Side-chain recognition between a minibinder and ribosomal protein S30P

The target was the SSU ribosomal protein S30P/sigma 54 modulation protein of Enterobacterales.

Target sequence: MLVNITSKQMEITPAIRSHVEDRLNKLNKWQVNLINPHIVLSKEPQGFLVDATIGTPNGTLVASAKHEDMYTAINELLTKLERQLNKVQHKGEARRADHSVKESNLNLEI

Starting binder sequence: QERTEREEEERIRRADRAAFQLDREMRRLRREVRRLKREGEISKEEAIERFRELAERRIERIVREYGGLNESDIEFLKFMLKWNVSWLRENL

A model of the two together, with the target as the first chain:
Amino acid sequence: MLVNITSKQMEITPAIRSHVEDRLNKLNKWQVNLINPHIVLSKEPQGFLVDATIGTPNGTLVASAKHEDMYTAINELLTKLERQLNKVQHKGEARRADHSVKESNLNLEI
Amino acid sequence: QERTEREEEERIRRADRAAFQLDREMRRLRREVRRLKREGEISKEEAIERFRELAERRIERIVREYGGLNESDIEFLKFMLKWNVSWLRENL
Repeated sequence: MLVNITSKQMEITPAIRSHVEDRLNKLNKWQVNLINPHIVLSKEPQGFLVDATIGTPNGTLVASAKHEDMYTAINELLTKLERQLNKVQHKGEARRADHSVKESNLNLEI
Repeated sequence: QERTEREEEERIRRADRAAFQLDREMRRLRREVRRLKREGEISKEEAIERFRELAERRIERIVREYGGLNESDIEFLKFMLKWNVSWLRENL
């Protein structure tokens, strides 16, 4: 996916970009269209701050994480994004289960 | 074929586990060299050099142990080292 990555007080190397893109691609398992994902990486005196703003058809995901270790900050950010996606999906599933008449079938694709 | 996509996903998972392991080990090493410096057993520059040497050896070991890491994965591990050295210079 195309990710807009910007930074403050640090350079964005191809390795950093690849790492962030690989991690964001894990969000595709939720099968939600991610619109204009924007990640801001910031170096601070005692740590690393990462911010994400990602559009979806159902609203905007906004998350931020701060940690003295860069890898940990990125992980915390992704966990927060996954949690937001999980909430939206579970909320929709609960409502459909409450109102849906069962239509169970096996779709065998050959 | 979907074999290439599955192989890429496995590489990404291995790279993530390698980075996770390195992060934990660097955190431990960072605490040790800070303690030695605080106790007066080594200088600031000795602490940074010891950290760099030990972390470089650990990166090499992780690259061998995990297998299948590409050049970008390895460069990210090296970036984690540079990040930690920079952190030590500012906070040690």

All structures and binding effects described here were predicted by computation, not measured.

The first variant, F20E+F76L, was predicted to impair binding relative to the starting design. Binder F20, in helix 1, had rested against target Y71, and binder F76, in helix 3, against target H19 and M70. The variant could not be placed reliably on the target, so its contacts were unknown, but the loss of either aromatic ring may have contributed.

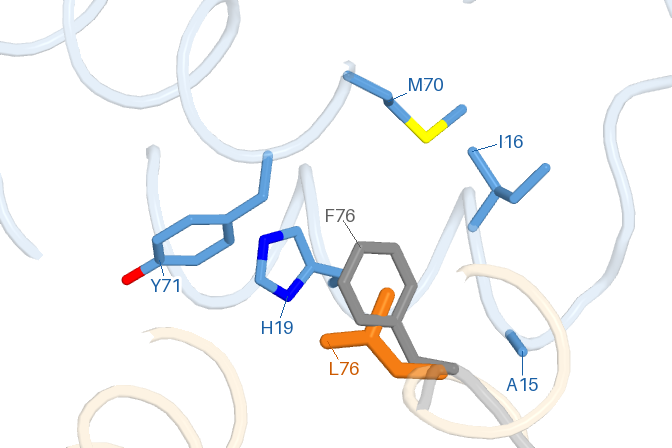
F76L overlaid on the earlier pose near target H19 and M70, with the old side chain gray, the new one orange and target residues blue. Each close-up shows one of several predicted models, with close polar atoms joined by dashes; the discussion ignores those that don't recur across predictions.

F20E+F76Y was predicted to impair binding severely. Tyrosine kept the ring at binder position 76 but added a hydroxyl, which can be costly to bury beside a residue such as target M70. No dependable pose emerged, and the charge introduced at position 20 could also have been responsible.

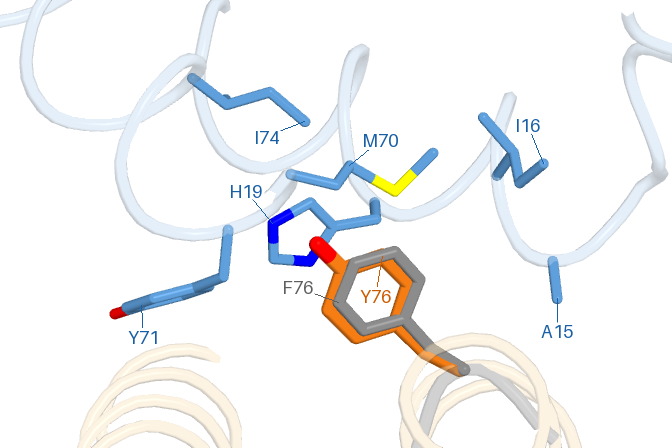
F76Y overlaid on the earlier pose near target H19, M70 and I74.

A large impairment was also predicted for I12R+F79M. Binder I12, in helix 1, had touched target D22, while F79, in helix 3, had covered target I16 and M70. Arginine might in principle have paired with D22, and methionine remained hydrophobic, so the old contacts offered no clear explanation, and the new ones were uncertain.

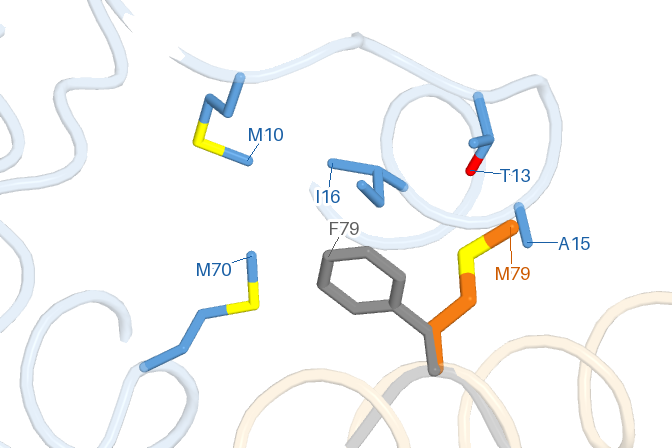
F79M superimposed on the earlier pose beside target M10, I16 and M70.

F20I+R30L, both in helix 1, was predicted to impair binding greatly. It removed the ring that had met target Y71 and the positive charge that had formed salt bridges with target E68 and D69. Leucine seemed a poor partner for that acidic pair, although neither mutation was isolated and the binder's placement was unresolved.

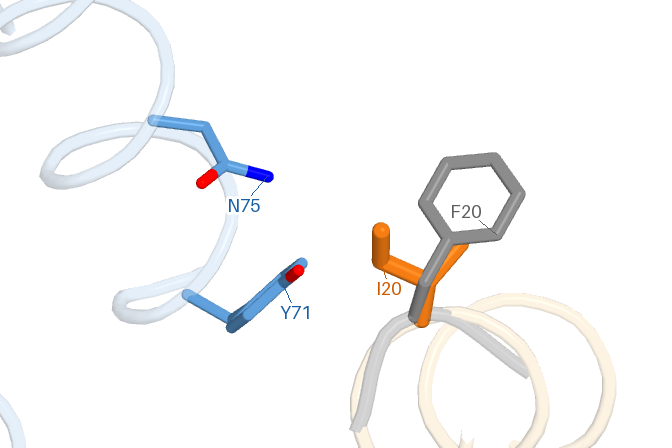
F20I overlaid on the earlier pose beside target Y71 and N75.

With F76Y+N91V, predicted binding was much impaired. Binder N91, near the end of helix 3, had made a hydrogen bond to the backbone of target P45, which a valine side chain could not reproduce. Without a trustworthy pose, that loss could not be weighed against the added hydroxyl at position 76.

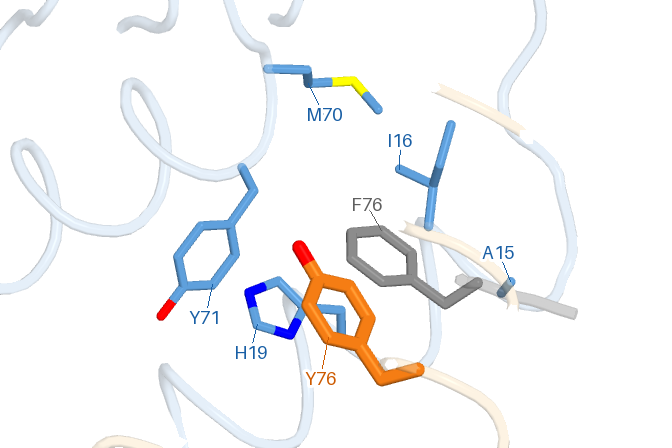
F76Y with target A15, I16, H19, M70 and Y71.

The single mutation F20D was predicted to impair binding severely. A short, charged side chain replaced the broad nonpolar face that had lain against target Y71. The new arrangement was uncertain, but the result suggested that this tyrosine favored an aromatic neighbor, consistent with the variants containing glutamate or isoleucine here.

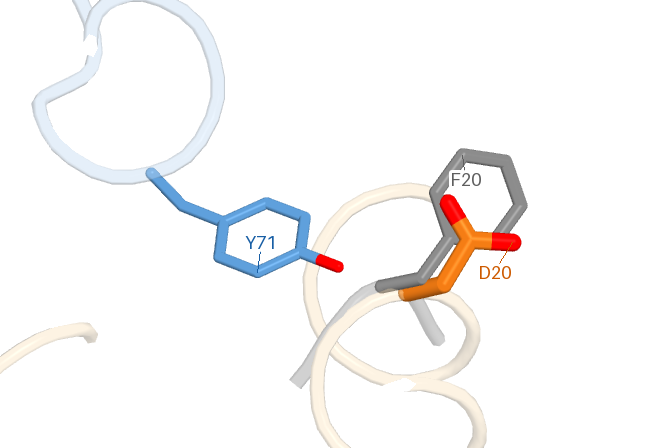
F20D beside target Y71.

For R30H+F76L, the prediction was again a large impairment. Histidine, shorter than arginine and mostly neutral, was unlikely to preserve the salt bridges to target E68 and D69, while leucine offered less surface to target H19 and M70. Either could have mattered, and no reliable complex was obtained.

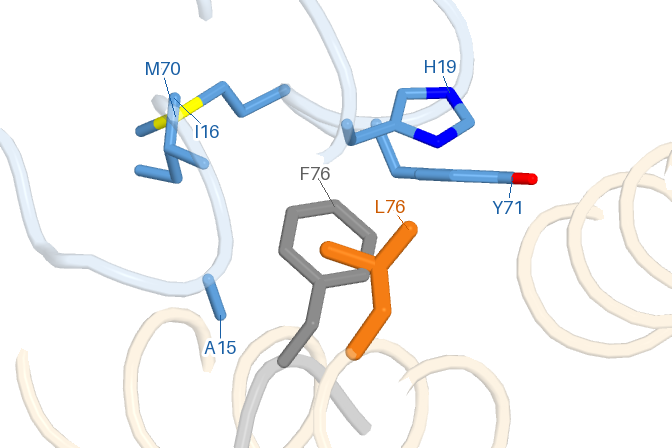
F76L among target A15, I16, H19, M70 and Y71.

F79R alone was predicted to impair binding greatly. The binder's phenylalanine had occupied a nonpolar patch formed by target I16 and M70. Although the variant had no settled pose, a likely reason was the cost of removing water from a charged group in such surroundings.

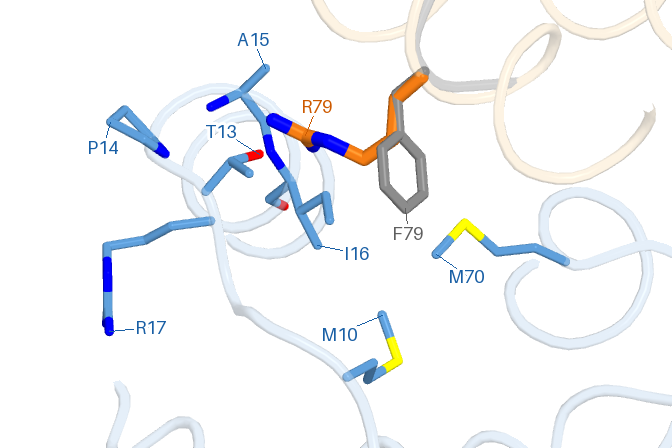
F79R superimposed on the earlier pose near target M10, I16 and M70.

R30Q+S86L strongly impaired predicted binding. Glutamine removed the charge facing target E68 and D69, and leucine removed the helix 3 hydroxyl that had bonded to target K43. Polar contacts on both helices were thus put at risk together, and the modelled complex was too uncertain to show any replacements.

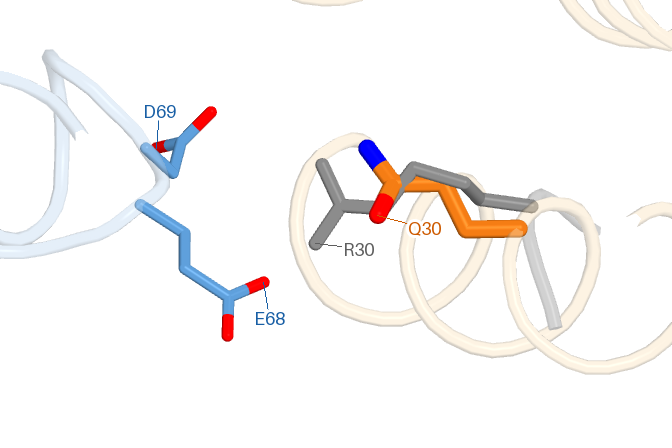
R30Q with target E68 and D69.

D16W was predicted to impair binding by a wide margin. Binder D16, in helix 1, had formed a salt bridge with target R23 and hydrogen bonds with target Y71, including one involving the backbone. Bulky, neutral tryptophan probably could not sustain this network, and the binder found no convincing position.

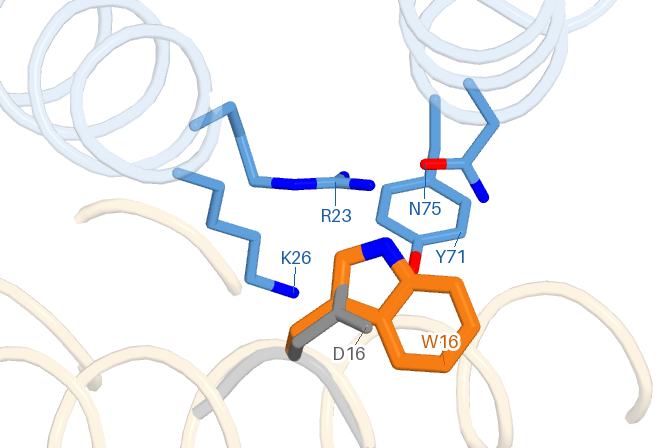
D16W overlaid on the earlier pose near target R23, K26 and Y71.

The neighboring mutations E90M+N91H were predicted to impair binding severely. The end of binder helix 3 had been attached through a salt bridge from E90 to target K43 and a hydrogen bond from N91 to the target P45 backbone. Methionine could not make the salt bridge, and the doubtful pose left histidine's role open.

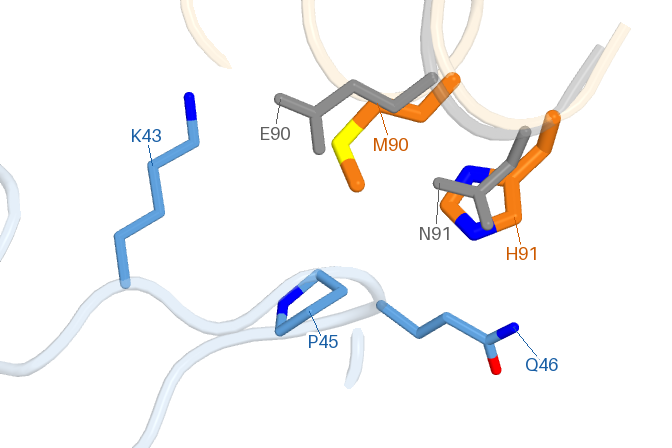
E90M+N91H overlaid on the earlier pose near target K43, P45 and Q46.

E90L by itself also brought a large predicted impairment. It gave no reliable pose even with binder N91 intact. Since leucine and methionine both lacked a charge to pair with target K43, the simplest inference was that this salt bridge mattered.

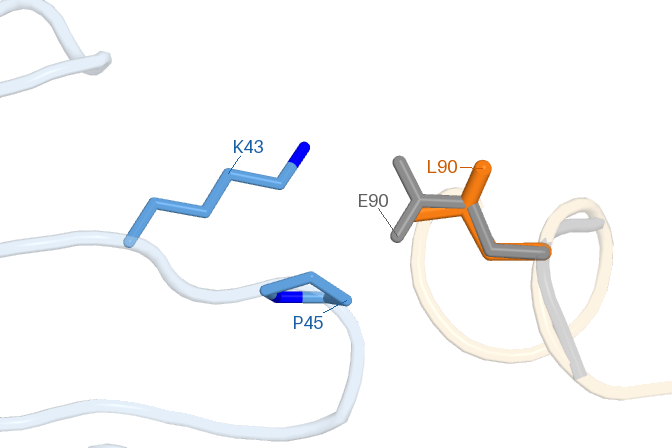
E90L superimposed on the earlier pose beside target K43 and P45.

A19V+F76Y was predicted to impair binding greatly. Binder A19, in helix 1, had sat against target Y71, and valine's branching near the backbone generally suits a helix less well. The pose was again uncertain. Every variant containing F76Y had fared badly, which cast suspicion on the hydroxyl, but each had carried another mutation.

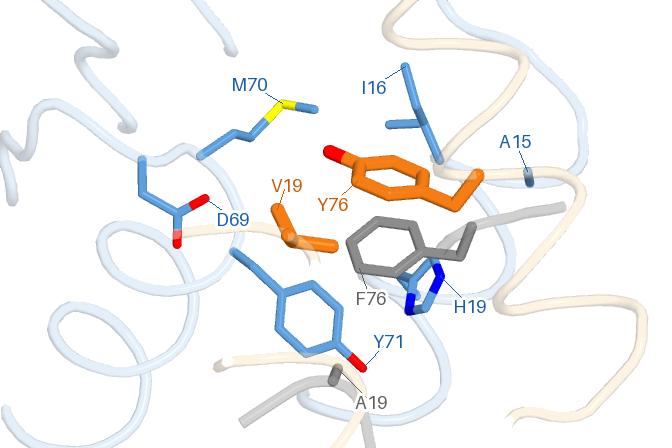
A19V+F76Y with target H19, D69, M70 and Y71.

A severe impairment was predicted for W83K. Binder W83, in helix 3, had nestled among target K43, G47, F48 and M70 while hydrogen bonding to the backbone of target E68. Lysine presumably filled that space poorly and may have repelled K43, though its location could not be established. The starting sequence remained the best design so far.

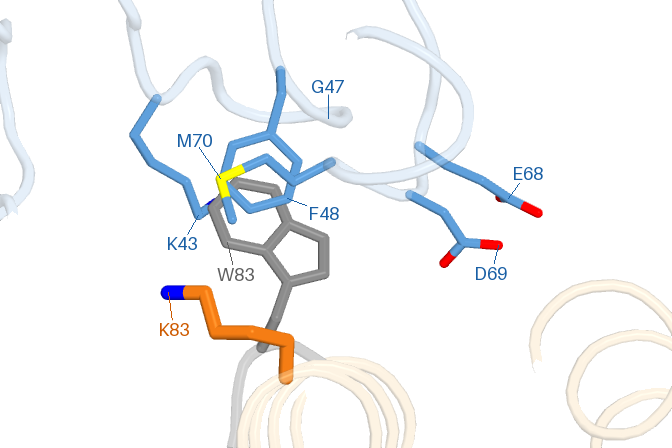
W83K with target K43, G47, F48, E68 and M70.

S72F+W87V, both in helix 3, was predicted to improve binding. Binder S72 had only grazed target P14, A15 and S18, whereas phenylalanine lay against this helical stretch. Binder V87 kept contact with target E68 but lost the tryptophan's hydrogen bond to the target Q46 backbone, and binder R34 gained a salt bridge with E68. Added nonpolar burial at position 72 was a plausible cause, although the mutations were not tested separately. Both were carried forward in the new best design so far.

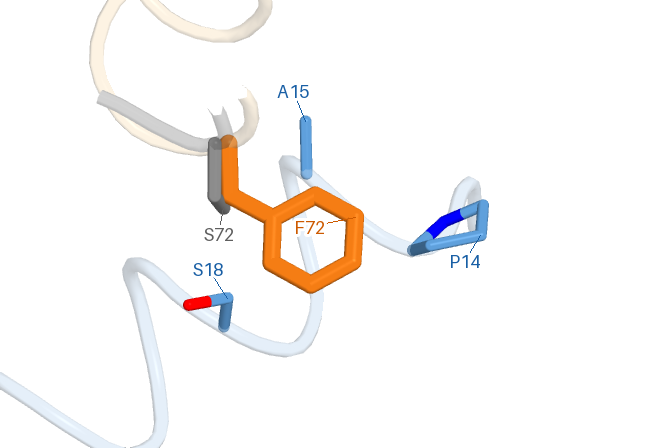
S72F beside target P14, A15 and S18.

On that background, F76L+W83Y was predicted to impair binding greatly. Binder F76 had contacted target A15, H19 and M70, and W83 still had its original partners. Both replacements were smaller and may have left gaps around M70, but no dependable pose showed this. Neither was kept.

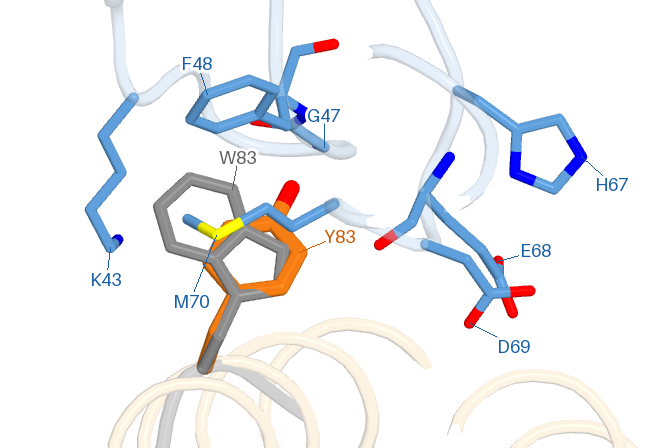
W83Y overlaid on the earlier pose near target K43, F48, E68 and M70.

F79I was predicted to improve binding over the S72F+W87V design. Phenylalanine had touched target M10, I16 and M70, while isoleucine touched only I16. Elsewhere, binder E75 gained contact with target A15, and binder F76 with I16. Binder F20 exchanged its packing against target Y71 for a backbone hydrogen bond, binder D16 lost its backbone bond to Y71, and binder R27 lost a salt bridge to target D69.

These mixed changes did not clearly explain the gain. A compact, branched hydrophobic group may have let helix 3 settle more comfortably, without the charge of arginine or the flexibility of methionine. F79I became part of the best design so far.

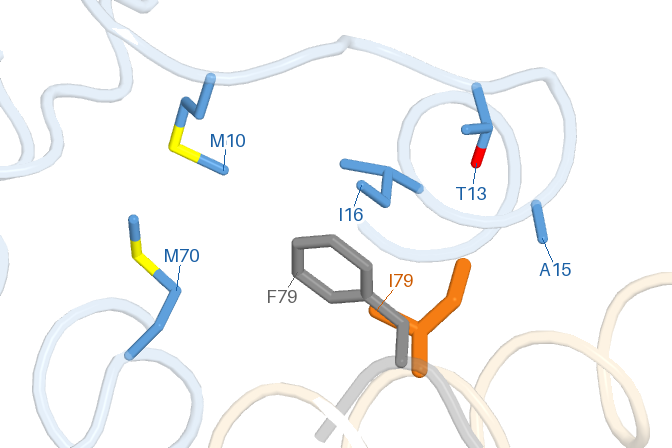
F79I with target M10, I16 and M70.

Adding A19F+D23S in helix 1 was predicted to improve binding further. Binder F19 retained alanine's contact with target Y71 and also reached target H19. Binder D23 had held a negative charge close to target D69, whereas serine formed hydrogen bonds with target D69 and T72 and still touched Y71.

Binder D16 regained its backbone bond to Y71, and F20 returned from backbone bonding to packing against it. Binder R30 gained packing against target E68, while V87 lost contact with E68 and F76 with Y71. Broader aromatic contact and relief of repulsion could each have helped, and both mutations were retained.

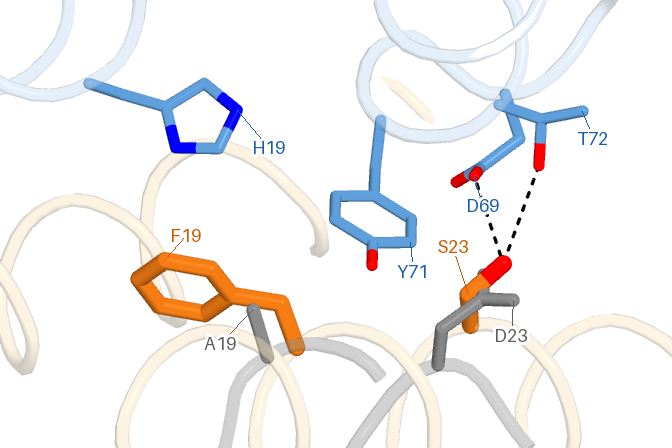
A19F+D23S with target H19, D69, Y71 and T72.

The best design overall carried A19F+D23S+S72F+F79I+W87V. It had a confidently modelled interface and was predicted to bind far better than the starting design.

Final binder sequence: QERTEREEEERIRRADRAFFQLSREMRRLRREVRRLKREGEISKEEAIERFRELAERRIERIVREYGGLNEFDIEFLKIMLKWNVSVLRENL

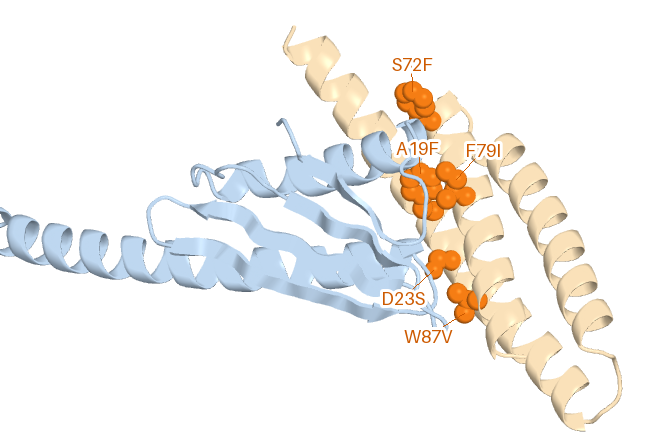
The final complex, with the target pale blue, the binder pale orange and side chains that differ from the start shown as orange spheres.

Taken together, the predictions favored a largely aromatic binder surface supported by matched polar contacts. On helix 1, they favored F19 and F20 around target Y71, with a small, neutral hydrogen-bonding residue at position 23 beside target D69 and T72. On helix 3, they favored F72 over target P14, A15 and S18, F76 against target I16 and H19, compact I79 against I16, and the large ring of W83, which finally lay against target M10, F48 and M70. The evidence for positions 19, 23, 72 and 76 came only from paired mutations.

The favored charges were acidic D16 opposite target R23, acidic E90 opposite target K43 and, less directly supported, arginines at positions 30 and 34 facing target E68. The predictions argued against putting charges at the packing positions 20, 79 and 83, against replacing D16 or E90 with hydrophobic residues and, more tentatively, against shrinking F76, adding a hydroxyl to it or leaving an acid at position 23.